The target is a DUF695 domain-containing protein from Bacteroidota.

Target sequence: MTDDRYTYLKVPEEHYYEFYSEGPKGVIKKVVRYSLVEELPYKIYNLGFGDWDDKYQDVDDLVNSNNDDRQKVLGTVADTVIDFLNNHPHAAVFAKGSTAARTRLYQMNILAYWKEITEASYLVQGYLNEDWQPFEKGINFEAFIIRKKF

Starting binder: MKVSAKEFAEELAKYGLKVDPPLLAKMLSGADDNDPNYVNVPEGQTLEQGVEKYIKQREEFFEGN

Co-folded model of the target and the binder:
């Protein structure tokens, strides 16, 4: 497992996490926000990840800023997913990047945690060919959904 | 094939599922597809068949082994 993570601030009542990327481009505020997609009978939350935009007071998920810390940032995002699922054990998290490139980043993160996923209590599906199917290494998916097993 | 996300969500509601149509469109479209008005249903399926498949998949994902 990678131990290289940023410390995040959590605002539980808003399903909101923030941390600060530090690197050659300076300090960049990163935000992870969970928004309800499906409420009944199952709760599915959308994972929204991007840079905080002070001008609009909102998350910019179209920017792919790279502060030479991609693995550290992705590991931090994965930590928030784990924390969210632990606090919402009957919910699932849906993840799809605003671009294909950002979706690849989520797939890289799943692969980095693959041992925990296969040996621990998670179910992961990927979207491909207009269908949701079990996640498989070696297949590139277009979106992901993850939940904790009971 | 593309079908209306709003109509898809309305059909889901008949089965007791409450889903936001733009986010449903995001869930049922390819990585480069950002149109919030449509979902993709496999070629050869009707809207109703796509809805029934979605419901079965969600039941299996949340309640299956």
């Amino acid at each position: 497992m990678t131990d290289d993570r940023y410390t995040y601030l959590k605002v539980p009542e808003e399903h909101y996490y923030e941390f600060y990327s530090e690197g050659p481009k300076g300090v960049i505020k990163k935000v992870v926000r969970y928004s309800l997609v499906e409420e009944l009978p199952y709760k599915i939350y959308n994972l929204g990840f991007g840079d905080w935009d002070d001008k609009y007071q909102d998350v910019d998920d179209l920017v792919n800023s790279n502060n030479d810390d991609r693995q550290k940032v992705l590991g931090t995002v994965a930590d928030t997913v784990i924390d969210f699922l632990n606090n919402h054990p009957h919910a699932a998290v849906f993840a799809k990047g605003s671009t294909a490139a950002r979706t690849r980043l989520y797939q890289m993160n799943i692969l980095a945690y693959w041992k925990e996923i296969t040996e621990a209590s998670y179910l992961v599906q990927g979207y491909l060919n207009e269908d949701w199917q079990p996640f498989e290494k070696g297949i590139n998916f277009e979106a992901f959904i993850i939940r904790k097993k009971f | 094939m593309k079908v209306s996300a709003k109509e898809f969500a309305e059909e889901l509601a008949k089965y007791g599922l409450k889903v936001d149509p733009p986010l449903l469109a995001k869930m049922l479209s390819g990585a480069d597809d950002n149109d919030p008005n449509y979902v993709n249903v496999p070629e050869g399926q009707t809207l109703e068949q796509g809805v029934e498949k979605y419901i079965k998949q969600r039941e299996e994902f949340f309640e299956g082994n």

Every structure here is a prediction, and every statement about binding is inferred from those predictions, not measured.

What happens with the replacement F61Q, in the binder's third helix? F61 lies against target residues L123, Q125, I145, I146 and R147. Predicted affinity decreases. Glutamine hydrogen bonds to Q125 and touches W132, but leaves the leucine and isoleucines, and polar contacts probably cannot make up for uncovering that hydrophobic patch. The starting binder remains the working design.

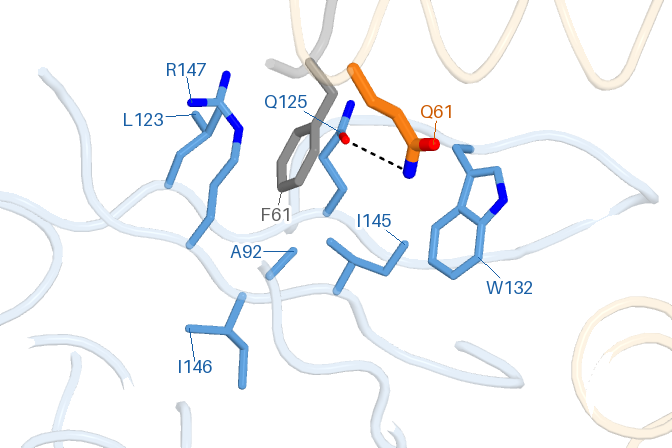
F61Q is shown near target L123, Q125, I145 and I146, with the old side chain gray, the new one orange and target residues blue. Throughout, dashed lines are the polar contacts of just the one model drawn; the text goes by what most predictions agree on, which may be fewer bonds.

How does N40D fare, in the binder's third strand, where asparagine rests against target E130? It is predicted to be tolerated. Aspartate keeps the contact and brings like charges close together, apparently at little cost. With no gain, it is not carried forward.

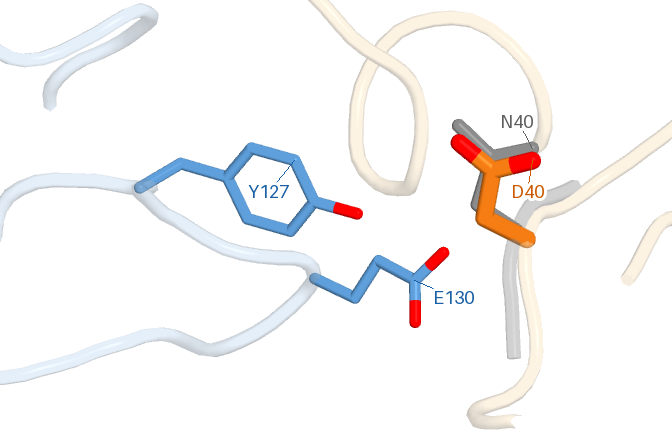
N40D is shown with target Y127 and E130.

What about V41R and G64E together? V41, in the same strand, only grazes target E130, and G64, in the binder's tail, hardly reaches R147. Predicted affinity stays about level. R41 remains peripheral, while E64 meets L123 and hydrogen bonds to R147 through its backbone. Small losses elsewhere may offset this, and neither replacement is kept.

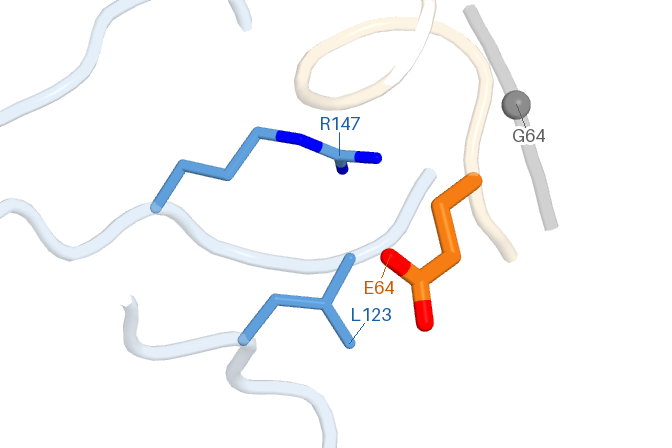
G64E is shown with target L123 and R147.

What comes of pairing L17F with E59R? The binder's L17, in a loop before its second strand, touches target P41, and E59, in the third helix, just brushes Y42. Predicted affinity increases greatly. F17 spans target E38 and P41, R59 leans on Y42, and binder L23 and M27 gain contacts with N46 and W132. The broader ring may fill its site better, and arginine may suit an acidic neighborhood, but their contributions cannot be separated. Both enter the working design.

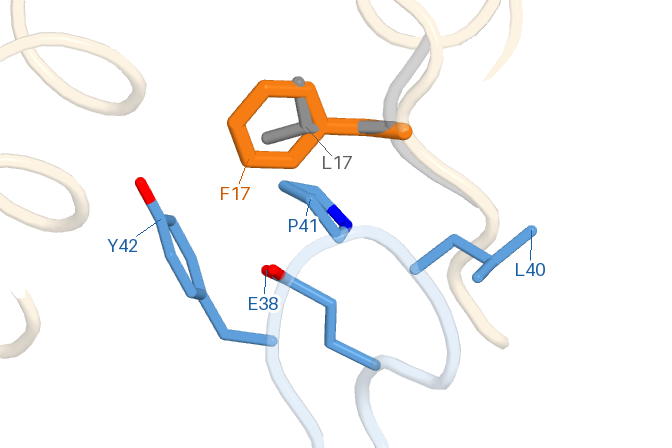
L17F is shown with target E38, L40, P41 and Y42.

What follows from L24A with Y54F? L24, in the binder's second helix, scarcely meets target V37, while Y54, in the third, hydrogen bonds to E38. The pair is predicted to be severely damaging and is dropped. A24 has no lasting target contact, F54 lacks the hydroxyl for that bond, and binder F17 shifts from E38 toward Y42. The missing bond is a plausible cause, though shrinking L24 could also loosen the binder's own packing.

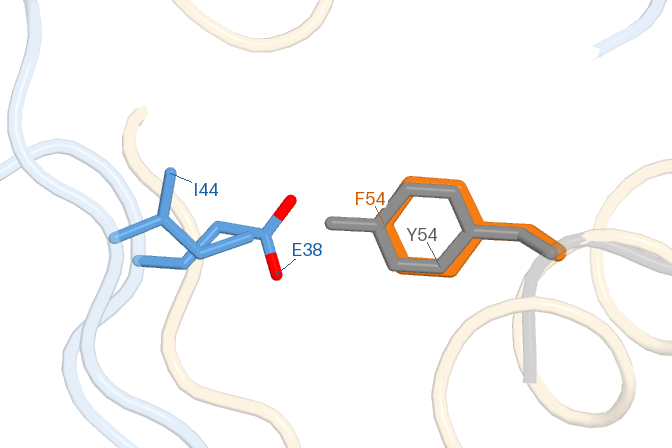
Y54F is shown with target E38 and I44.

How does the second helix respond to L23Q, where leucine sits against target S35, V37 and N46? Predicted affinity is essentially unchanged. Glutamine keeps V37 and exchanges the other packing for a hydrogen bond to S35, which seems an even trade on this partly polar surface. L23 stays.

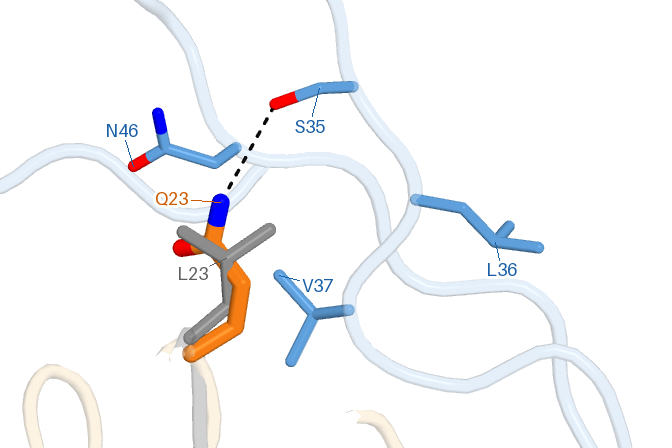
L23Q is shown with target S35, V37 and N46.

What do F17Y and A31P do together? Binder F17 covers target E38 and P41, and A31, in the loop after the second helix, touches A100 and E142. The combination is predicted to be tolerated. Tyrosine makes the same contacts as phenylalanine, suggesting that the ring is what counts, while proline retains only E142. Neither is adopted.

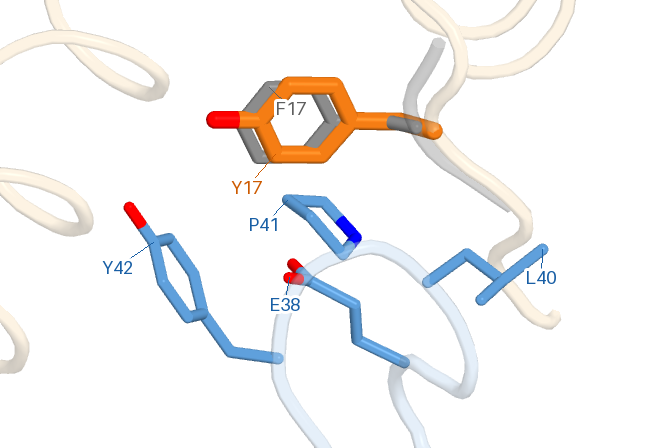
F17Y is shown with target E38, L40, P41 and Y42.

And tyrosines at two binder positions, K26Y and A31Y? K26, in the second helix, hydrogen bonds to target N46 and rests on F94 and K96, while A31 touches A100 and E142. Predicted affinity decreases, so the working design stands. Y26 loses the N46 bond and Y31 reaches additionally to T99 and T103. Farther off, binder D20 loses its backbone pairing with target V37, and F17 leaves E38. The added bulk may shift the whole binder, but neither tyrosine can be singled out.

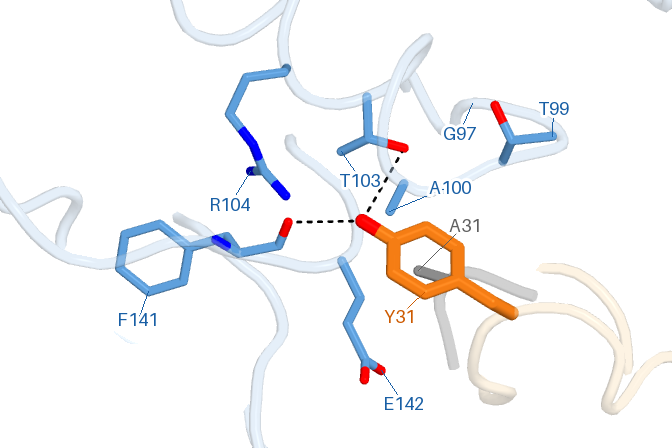
A31Y is shown with target T99, A100, T103 and E142.

What is the effect of D32H, in the binder loop where aspartate hydrogen bonds to the backbone of target A100? Predicted affinity holds steady. Histidine hardly reaches A100, and neighboring A31 also lets go of it, so these contacts appear to contribute little. The replacement is not kept.

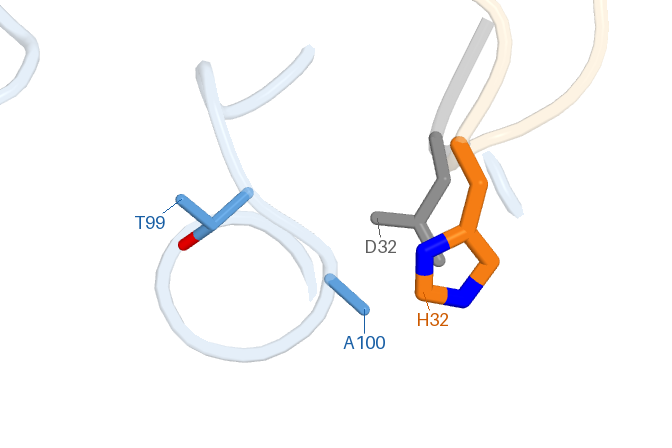
D32H is shown with target T99 and A100.

What happens with R58M in the third helix, where arginine lies on target Y42 and hydrogen bonds to Q125? This step is predicted to be advantageous. Methionine keeps Y42 and gives up the bond, so the contacts alone do not explain the gain. Perhaps a neutral, hydrophobic chain is cheaper to bury here than a charged one. M58 joins the working design.

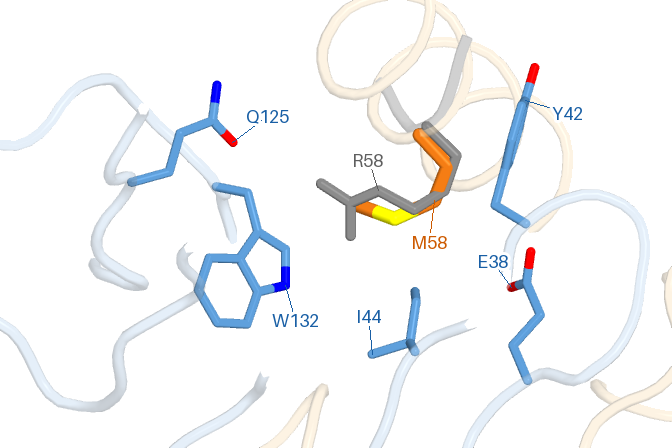
R58M is shown with target Y42, I44 and Q125.

How does V19W fare in the binder's second strand, where valine sits against target E38? Predicted affinity decreases sharply. Tryptophan adds packing on V37 and a hydrogen bond to E38, but binder K18 loses its backbone pairing with E39, and F17 leaves E38. The large ring probably pries the paired strands apart, and V19 is retained.

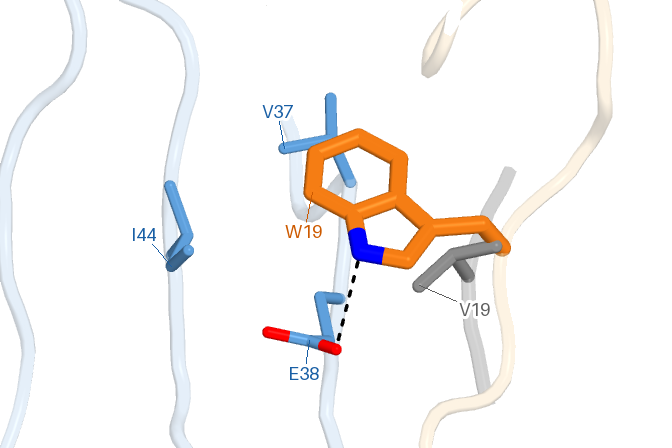
V19W is shown with target V37, E38 and I44.

What about A31D, at the binder loop position touching target A100 and E142? It is predicted to be tolerated. Aspartate keeps both contacts despite the like charge of E142, while binder D32 loses its bond to A100. This loop seems forgiving, but the working design gains nothing and keeps alanine.

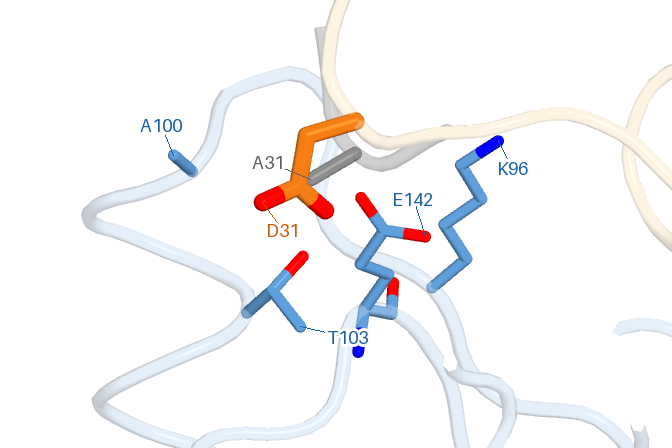
A31D is shown with target A100 and E142.

What results from K18M with F61L? Binder K18 pairs its backbone with target E39 and L40 and forms a salt bridge to E39, while F61 covers the patch around L123, I145 and I146. The step is predicted to be damaging and is set aside. M18 preserves the backbone pairing but not the salt bridge. L61, like glutamine earlier, touches Q125 and W132 and leaves the hydrophobic patch. Either loss could matter, though the repetition suggests that position 61 needs a large ring.

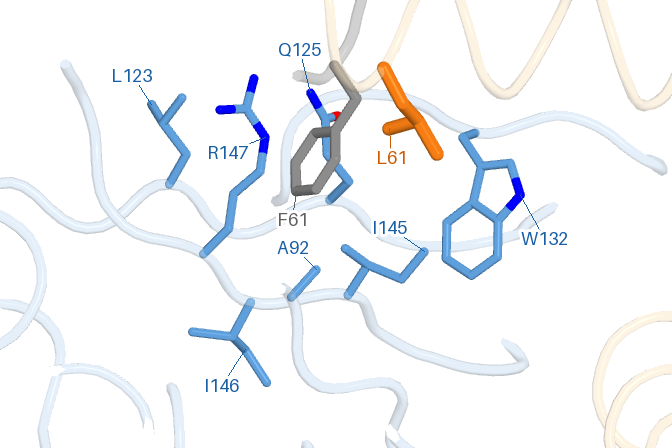
F61L is shown with target L123, Q125, W132, I145 and I146.

What does K26R do, given the binder lysine's hydrogen bond to target N46 and its contacts with F94 and K96? Predicted affinity remains much the same. Arginine holds on to F94 and K96 and bonds to the K96 backbone in place of N46. Either long, basic side chain appears to serve, and lysine stays.

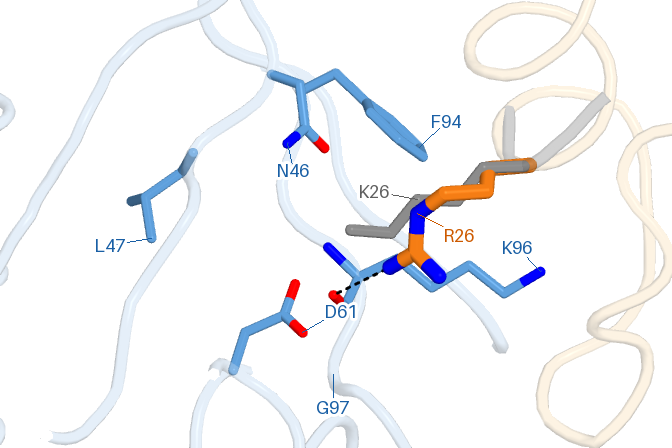
K26R is shown with target N46, F94 and K96.

How does the third helix take F62L, where the ring touches target Y42, I44, A92 and R147? The replacement is predicted to be tolerated, and it is not carried forward. Leucine keeps Y42 and I44, while binder G64 gains a backbone bond to R147. A smaller hydrophobic side chain seems sufficient here.

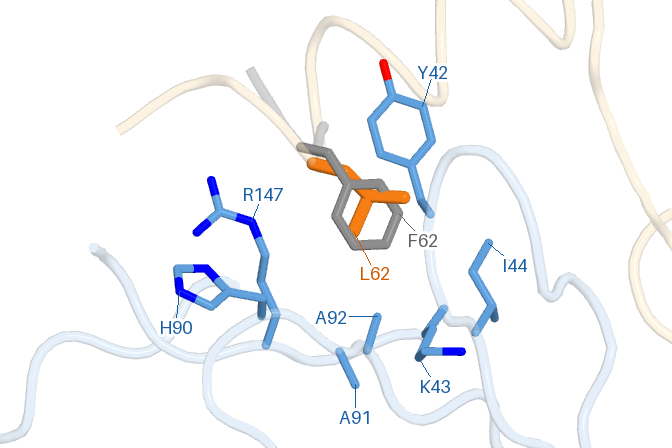
F62L is shown with target Y42, I44, A92 and R147.

What comes of G16I, in the loop before the binder's second strand, where glycine only skims target L40 and P41? Predicted affinity decreases steeply. Isoleucine settles on E38, and F17 leaves E38 and P41 to pair its backbone with E39 and L40, while K18 loses its pairing with E39. The strand appears to slip out of register, perhaps because a branched residue cannot take the shape glycine allows. G16 stays.

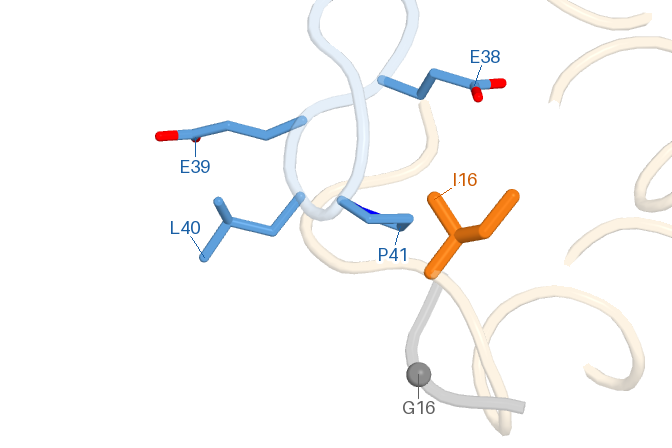
G16I is shown with target E38, E39, L40 and P41.

The best design overall therefore carries L17F, R58M and E59R. Its predicted affinity is far higher than that of the starting binder, and its interface is modelled with confidence.

Final binder: MKVSAKEFAEELAKYGFKVDPPLLAKMLSGADDNDPNYVNVPEGQTLEQGVEKYIKQMREFFEGN

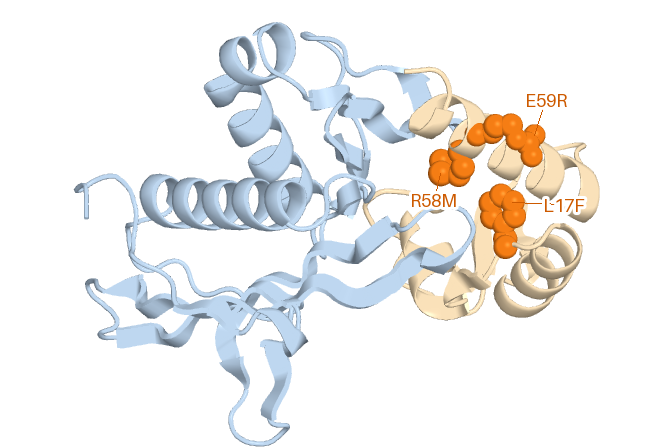
The final complex is shown with the target pale blue, the binder pale orange and side chains that differ from the start as orange spheres.

What, then, does this target want? The predictions favor a binder strand, K18 to D20, paired in register with target V37 to L40, supported by glycine at 16, a compact valine at 19 and an aromatic ring at 17 over target E38 and P41. They favor phenylalanine at binder position 61 for the patch at target L123, I145 and I146, and methionine at 58 with phenylalanine or leucine at 62 against target Y42. Binder R59, Y54 with its bond to target E38, K18 with its salt bridge, and a long basic residue at 26 also seem worth keeping, although the evidence for them comes largely from paired replacements. Binder positions 23, 31, 32 and 40 allow some variation. The things to avoid are bulk at 16 or 19, a smaller side chain at 61, and extra contacts gained at the expense of the strand pairing.